Designing a minibinder against a Bacteroidota HEPN domain protein

The binder covers a patch formed by two target helices and the loop between them, where hydrophobic side chains lie among charged ones. The target is a HEPN domain-containing protein from Bacteroidota, and the binder is a helical minibinder of 86 residues. All structures and outcomes here are computed, not measured, so real binding may differ.

Target sequence: MKKQNIRYRLKRARETYEDAVFLFERGSLNSSMNRLYYSAFYATIALLLDKNIEVKSHAGVKQKLGEEFVVTGKISKDIAKTFNILFDLRHHGDYDDLFDFEQEIVERLLIPTREYIDKIEEIISE

Starting binder: SITEEMMEELASGGDWLAQIIVVLIRRLARMIENHEDRDTIRRFFRLILRQVKHVDDEQARSFREALRELFEEHGQDDLIEILDRN

This is the structural model for those sequences.
Amino acid sequence: MKKQNIRYRLKRARETYEDAVFLFERGSLNSSMNRLYYSAFYATIALLLDKNIEVKSHAGVKQKLGEEFVVTGKISKDIAKTFNILFDLRHHGDYDDLFDFEQEIVERLLIPTREYIDKIEEIISE
Amino acid sequence: SITEEMMEELASGGDWLAQIIVVLIRRLARMIENHEDRDTIRRFFRLILRQVKHVDDEQARSFREALRELFEEHGQDDLIEILDRN
């Protein structure tokens, strides 16, 4: 039950990432950014579930990632940078109507976001 | 310009996050030049500062210097005050 739930969330994370790539390639940059954030978010939720850490909000997910994995050294600061910038850029939603994300910003986040998801999956498989 | 030279140096010497911060700073410069809403400019500047916290100390000092030069060039005294307090 728990293992199936974790695998489902990781699958969701991967699918969401693929959606982000598709949207990027079509020039839907704000939508792509949204999907990049949620792909990392779903992966992080799977990690927290794997470690029996309960969270109730997006800010709670970020806080628990920092407290339980980054401060403890289980995830490097370099890996955590990816979630932090995605969280800030998506959370700064006031800019969706006033500021379109530049192609270069979204493009530069594609590989780090995939690497983030890969690292999360690696930790869960340990 | 001096600011552009600083931006190019930071982009060439940094990782993907440093390169994103450079893009964000260039956007902030355009927002200032276009006289966009002051609350929007301040919120965007604070977003940049949050990202600067995640680069190493040497890069962070260089980004803060680049931001100060940008703000001085454009007479942005309120943004300089925010920079100095954060």
């Amino acid at each position: 039950m728990k293992k199936q739930n974790i695998r489902y969330r990781l699958k969701r994370a991967r699918e969401t990432y693929e959606d982000a790539v598709f949207l990027f390639e079509r020039g839907s940059l704000n939508s792509s950014m949204n999907r990049l954030y949620y792909s990392a978010f779903y992966a992080t939720i799977a990690l927290l579930l794997d470690k029996n850490i309960e969270v109730k909000s997006h800010a709670g997910v970020k806080q628990k990632l920092g407290e339980e994995f980054v401060v403890t050294g289980k995830i490097s600061k370099d890996i955590a940078k990816t979630f932090n910038i995605l969280f800030d850029l998506r959370h700064h939603g006031d800019y969706d109507d006033l500021f379109d994300f530049e192609q270069e910003i979204v493009e530069r986040l594609l590989i780090p976001t995939r690497e983030y998801i890969d690292k999360i999956e690696e930790i869960i498989s340990e | 310009s001096i600011t552009e030279e600083m931006m190019e140096e930071l982009a060439s010497g940094g990782d993907w996050l440093a390169q994103i911060i450079v893009v964000l700073i260039r956007r902030l410069a355009r927002m200032i030049e276009n006289h966009e809403d002051r609350d929007t400019i301040r919120r965007f500047f604070r977003l940049i500062l949050r990202q600067v916290k995640h680069v190493d100390d040497e890069q962070a000092r260089s980004f803060r210097e680049a931001l100060r030069e940008l703000f001085e060039e454009h007479g942005q005294d309120d943004l300089i005050e925010i920079l100095d307090r954060n």

From the binder's second helix, Trp16, Ile20, Val23 and Leu24 cover a greasy stretch that includes target Ile85, Ile105 and Leu109, while Arg27 and Arg30 reach the acidic loop. From its third helix, Leu47, Arg50 and Gln51 gather around target Asp88. Each round modifies the parent sequence, meaning the best design so far, and is compared with it.

Round 1 makes the changes R27Y, R30E, T40I and L47A. The predicted consequence is greatly weakened binding. The model finds no convincing placement for this binder, so only the old contacts can guide us. Both arginines formed salt bridges with target Glu102, and Leu47 rested against target Asp88, Leu89 and His92, while Thr40 had no regular partner. Losing charge pairing and hydrophobic cover together is a plausible cause.

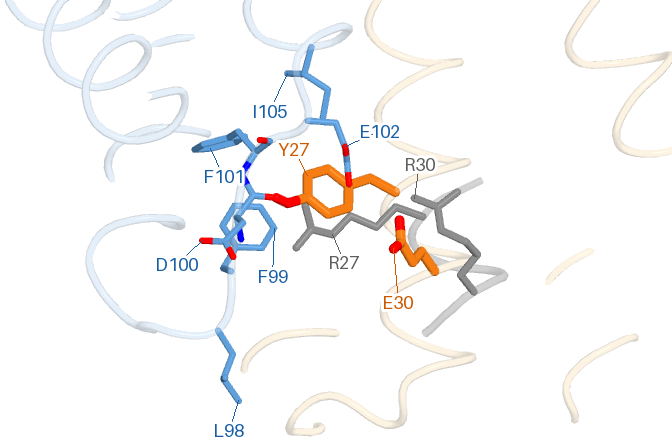
R27Y and R30E beside target Phe99, Asp100 and Glu102, with old side chains gray, new ones orange and target residues blue. In every panel, a dashed line is a polar contact in that particular model; some don't hold up in repeat predictions, and the text doesn't count them.

Round 2 tries W16T, I20G, F44V and L47N. Against the target, this form is predicted to perform far worse than the parent sequence. Again no reliable complex emerges. Trp16 spanned target Lys81, Thr82, Ile85, Leu109 and Pro112, and Ile20 sat against target Ile85, Arg108 and Leu109. Threonine and glycine probably cannot fill that space, and glycine also tends to loosen helices. Phe44 and Leu47 shrink too, so the blame cannot be apportioned.

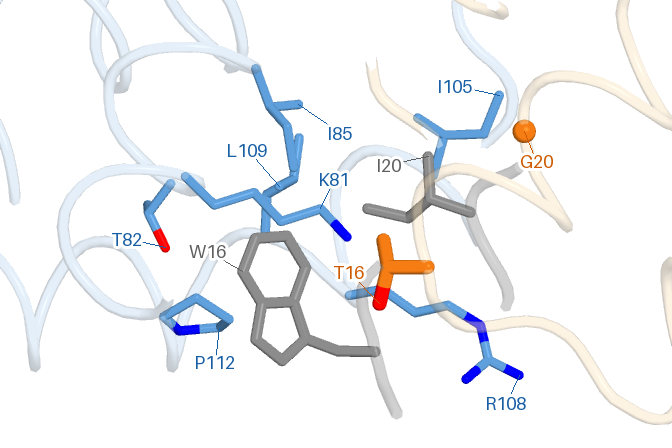
W16T and I20G near target Ile85, Arg108, Leu109 and Pro112.

Round 3 combines L17K, V23T, L24M and M31E. In terms of predicted binding, this is neither a gain nor a loss, and the parent sequence stays. Thr23 gives up valine's contact with target Glu102 but hydrogen bonds to Glu104, and Lys17 reaches target Ile85 as well as Lys81. Met24 only grazes target Leu89 and Ile105, Glu31 stays clear of the target, and binder Asp15 loses its salt bridge to Lys81. These gains and losses may simply cancel.

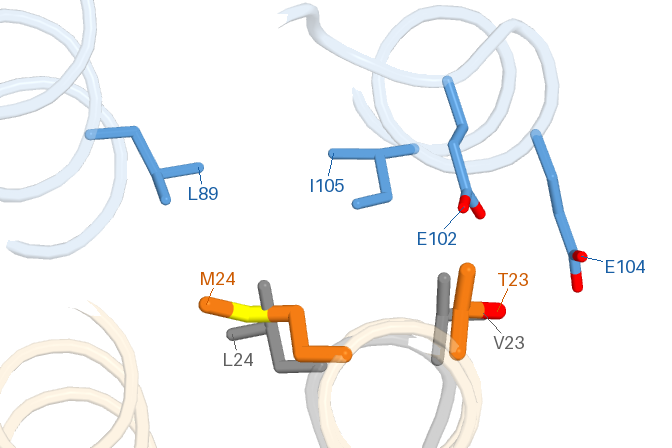
V23T and L24M with target Leu89, Glu102, Glu104 and Ile105.

Round 4 brings F44L and H54Q. If these are introduced, binding is expected to improve. Phe44 only brushed target His92, whereas Leu44 settles against Phe99 in the target loop. Gln54 keeps histidine's contacts with target Lys81 and Asn84 and adds hydrogen bonds to both, the one to Lys81 involving backbone. A flexible amide suits this polar edge, though either change could supply the gain. Both go into the parent sequence.

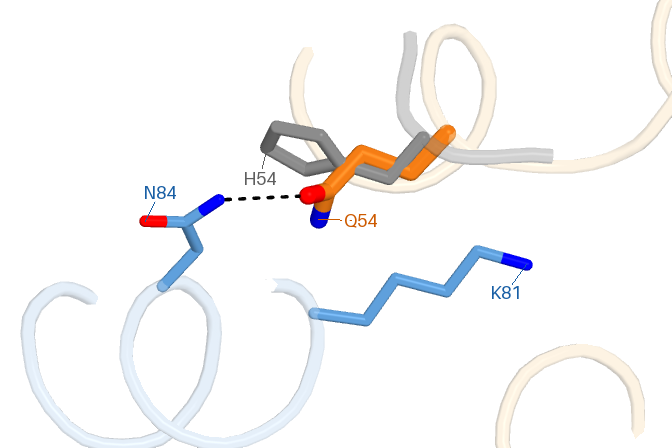
H54Q next to target Lys81 and Asn84.

Round 5 tests M7L, R27S, A29G and S62G. Swapping these in should leave a much weaker binder, by the model's estimate. Of these positions, only 27 contacts the target. Arg27 lay against target Phe99, hydrogen bonded to the Asp100 backbone and paired with Glu102, while the short Ser27 just meets Phe101. That loss is a likely cause, but the new glycines may also destabilize the binder's helices.

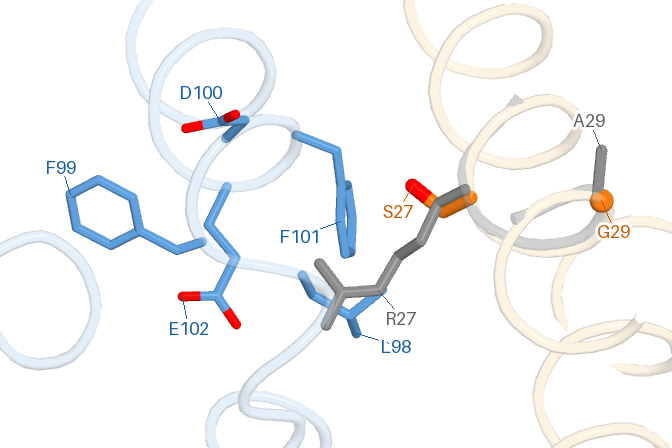
R27S and A29G, shown with the target loop from Leu98 to Glu102.

Round 6 pairs I20M with Q51K. This variant's predicted affinity sinks far below that of the parent sequence. No trustworthy binding mode is found. Ile20 was nestled among target Ile85, Ile105, Arg108 and Leu109, and Gln51 touched target Ile85 while hydrogen bonding to Asp88. Methionine is still hydrophobic and lysine could pair with an aspartate, so these central positions may demand a particular shape as well as suitable chemistry.

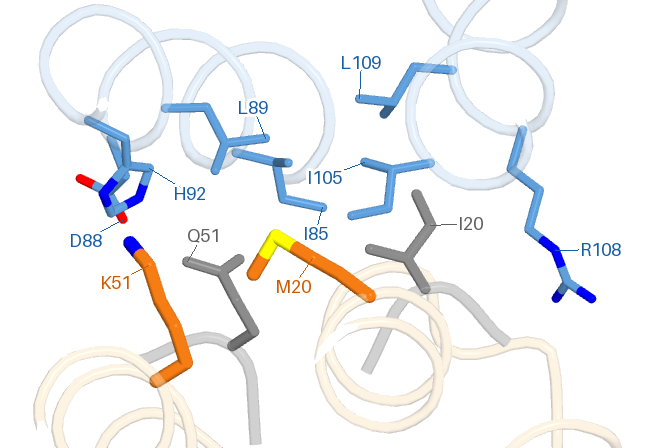
I20M and Q51K among target Ile85, Asp88, Ile105 and Leu109.

Round 7 introduces W16L and R43M. The expected consequence is weakened binding. Leu16 keeps target Ile85 and Pro112 and picks up Arg108, but lets go of Lys81, Thr82 and Leu109. Met43 finds target Leu98 and Phe99, where arginine only skimmed His92 and Asp96, while binder Arg50 loses its salt bridge to target Asp88. The new loop contacts apparently cannot make up for that bridge and the broad tryptophan ring.

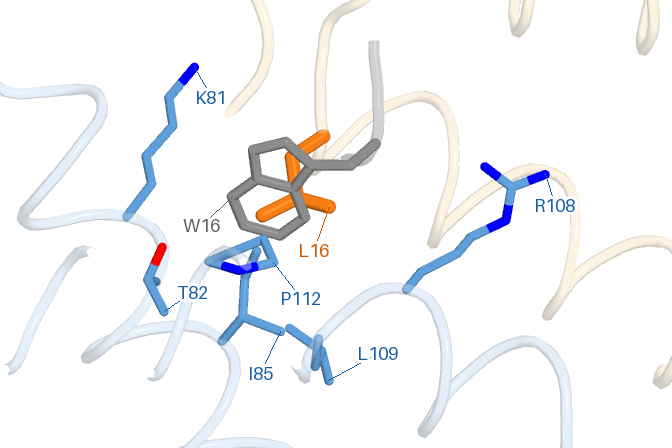
W16L facing target Lys81, Thr82, Ile85, Arg108, Leu109 and Pro112.

Round 8 makes I2E, E8A, G13E and M31Y. Against the target, this form is predicted to perform better than the parent sequence. The contacts explain little: the first three positions lie off the interface, and Tyr31 adds only a faint touch on target Phe99. Replacing a glycine might steady the binder's first helix, but that is a guess. All four changes are carried forward.

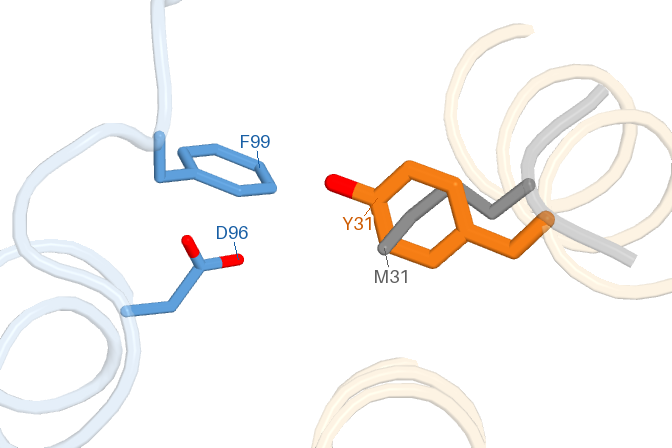
M31Y near target Asp96 and Phe99.

Round 9 tries R27E, R50L and Q51F. In terms of modelled binding, this is a step backward. Glu27 exchanges arginine's hold on the target loop for a contact with Phe101. Leu50 cannot form the salt bridge to target Asp88, and Phe51 drops the hydrogen bond to it, lying against Ile85 and Leu89 instead. The added hydrophobic contact seems a poor trade for the polar partners of these target acids.

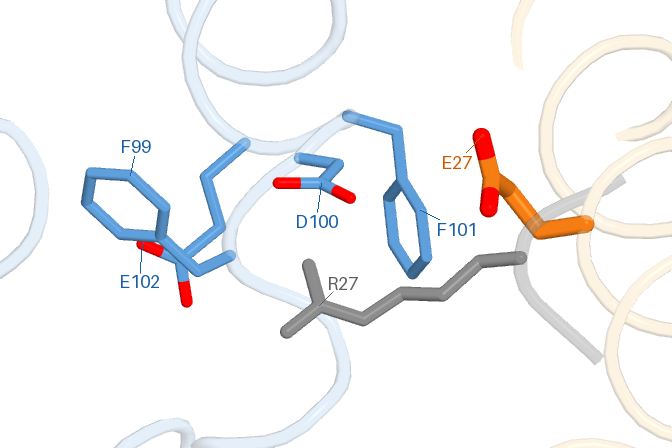
R27E alongside target Phe99, Asp100, Phe101 and Glu102.

Round 10 combines Q19E and L47S. If these go into the binder, binding is predicted to weaken. Glu19 turns a hydrogen bond with target Arg108 into a salt bridge, which looks favorable on paper. Ser47, however, hardly reaches target Asp88, Leu89 and His92, which leucine covered well. The smaller side chain is the likelier culprit, although neither change is tested alone.

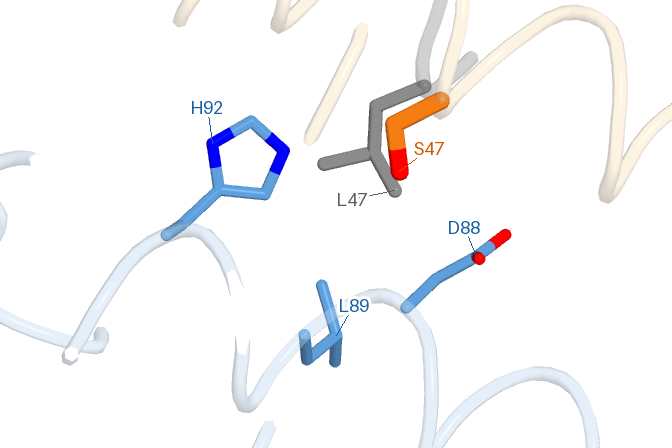
L47S opposite target Asp88, Leu89 and His92.

Round 11 tests V23F and R27T. Swapping them in is expected to leave a far weaker binder. Valine fitted against target Glu102, Glu104 and Ile105, yet the larger Phe23 makes only glancing contact with Ile105. Thr27 has no lasting partner, and binder Ile20 and Leu24 both lose target Ile105. The ring may be prying the helix away just as its anchor to the loop disappears.

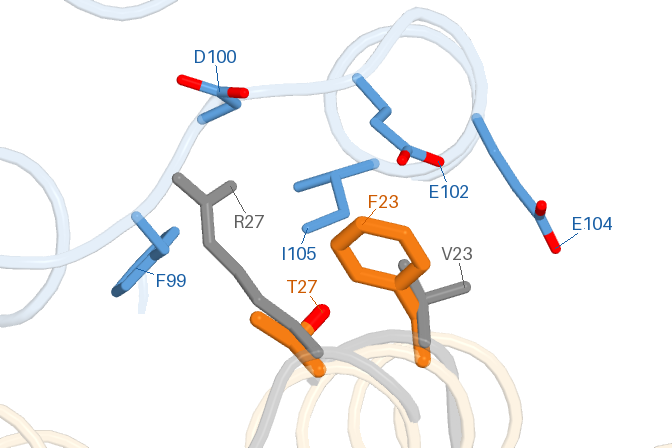
V23F and R27T with target Phe99, Glu102, Glu104 and Ile105.

Round 12 brings I20Q and R27K. The variant's computed affinity falls far below that of the parent sequence. Lys27 reproduces arginine's contacts with target Phe99, Asp100 and Glu102. Gln20, by contrast, keeps only target Ile105, leaving Ile85, Arg108 and Leu109, and binder Gln51 loses its hydrogen bond to Asp88. This points toward position 20, where a polar amide is a poor match for greasy surroundings.

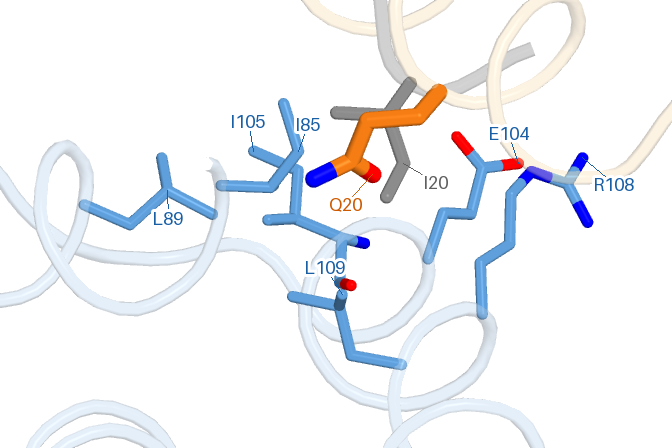
I20Q amid target Ile85, Ile105, Arg108 and Leu109.

Round 13 pairs Q51K with Q54H. The predicted consequence is a large loss of binding. Lys51 does form a salt bridge with target Asp88, but binder Leu47 loses target Leu89 and binder Arg50 sits less closely against Asp88. The restored His54 holds target Lys81 without engaging Asn84. Since both variants carrying Q51K fare very badly, lysine may disrupt this cluster despite its complementary charge.

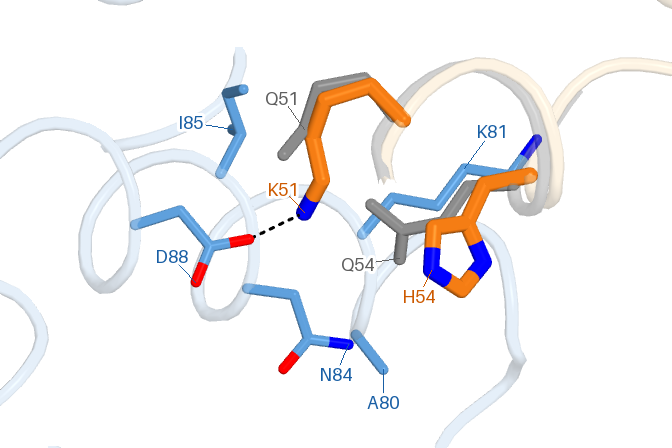
Q54H and Q51K near target Lys81, Asn84, Ile85 and Asp88.

Round 14 makes Q19A and L44P. Against the target, this form is modelled to perform worse than the parent sequence. Ala19 still touches target Arg108 but cannot hydrogen bond to it. Pro44 loses what was by now a light contact with target Phe99, and proline, lacking a backbone NH, may distort the binder's third helix. Either effect could account for the drop.

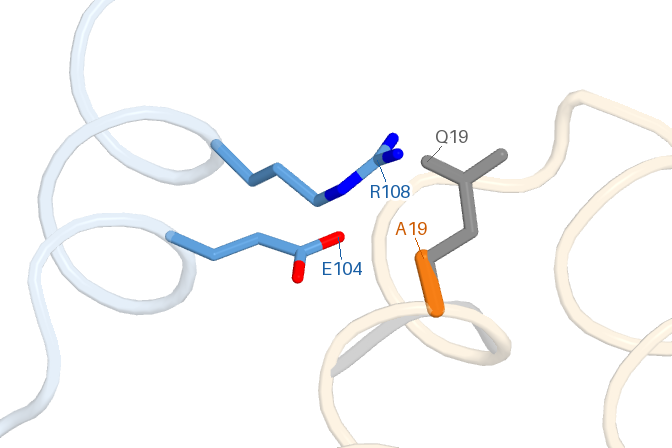
Q19A beside target Glu104 and Arg108.

Round 15 tries R27H, R50Y and Q51I. In terms of predicted binding, this is a long step backward. His27 hydrogen bonds to target Glu102 but no longer reaches Phe99 or Asp100. Tyr50 shifts to target His92 and Ile51 lies against Ile85 and Leu89, so Asp88 loses its salt bridge and hydrogen bond. As in round 9, covering this acid without polar partners is probably costly.

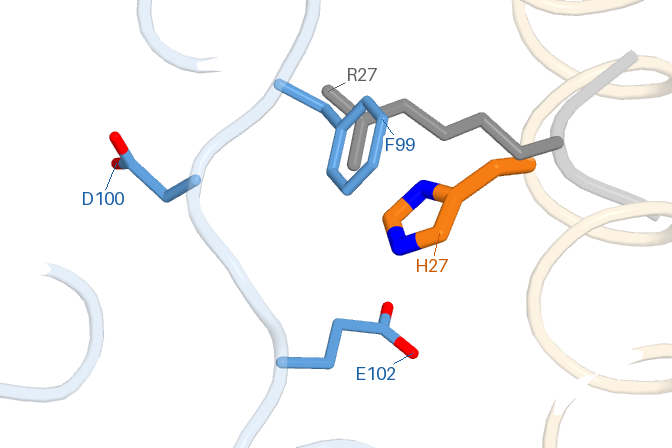
R27H with target Phe99, Asp100 and Glu102.

Round 16 introduces L17M, R38Q and T40S. With these in the binder, binding is expected to improve. Met17 keeps leucine's contact with target Lys81 and extends to Ile85, while Gln38 and Ser40 stay off the interface. Binder Arg50 sits less snugly against target Asp88 but retains its salt bridge. Methionine's reach may help, although several unsuccessful variants also bring position 17 to Ile85. All three changes join the parent sequence.

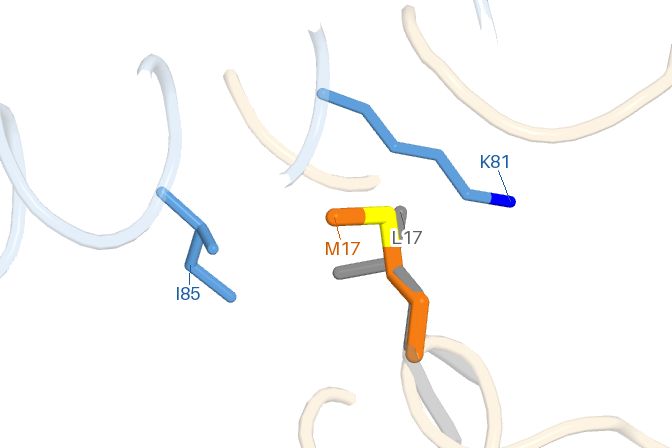
L17M against target Lys81 and Ile85.

Round 17 combines Q19L, R27L, R50S and Q54T. Swapping these in leaves what is predicted to be a much weaker binder. The model cannot place it with any certainty. The replaced side chains made salt bridges or hydrogen bonds with target Arg108, Glu102, Asp88 and Asn84, respectively. Leucine cannot make such bonds, and serine and threonine are probably too short.

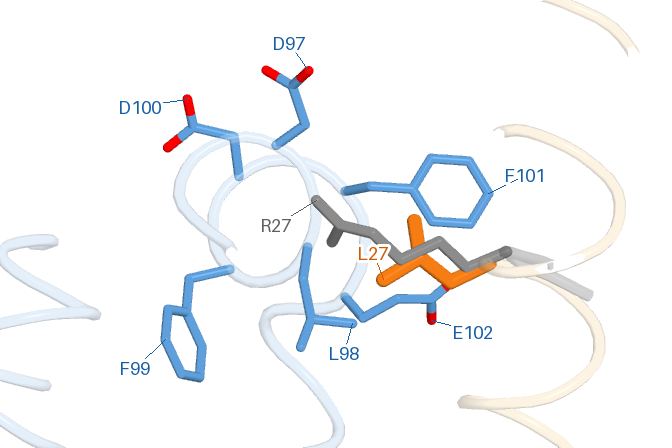
R27L by the target loop from Asp97 to Glu102.

The best design overall is the one from round 16, carrying I2E, E8A, G13E, L17M, M31Y, R38Q, T40S, F44L and H54Q. It is predicted to bind far better than the starting binder, and its interface is modelled with confidence.

Final binder: SETEEMMAELASEGDWMAQIIVVLIRRLARYIENHEDQDSIRRLFRLILRQVKQVDDEQARSFREALRELFEEHGQDDLIEILDRN

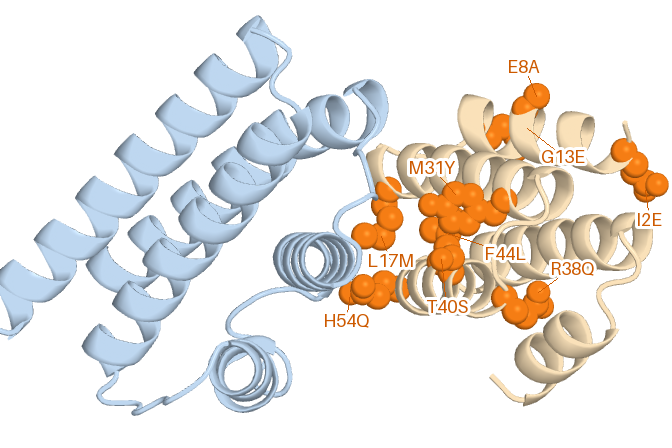
The whole final complex, with the target pale blue, the binder pale orange and side chains that differ from the start as orange spheres.

So what does this target want? Every round changes several residues, so individual preferences are inferences. The predictions favor a hydrophobic center on the binder, with a broad aromatic at 16 and isoleucine at 20 over target Ile85 and Leu109, a compact side chain at 23 by target Ile105, and leucine at 47 against target Leu89 and His92. Met17 and Leu44 fit well at the margins.

Around that center, they favor long polar side chains: Arg27 and Arg30 for the target's acidic loop, Arg50 and Gln51 for target Asp88, Gln19 for target Arg108 and Gln54 for target Asn84. They argue against shrinking 16, 20 or 47, putting a polar group at 20 or a bulky ring at 23, shortening or neutralizing 27, placing lysine at 51, adding helix breakers, and replacing the polar partners of target Asp88 with hydrophobic ones.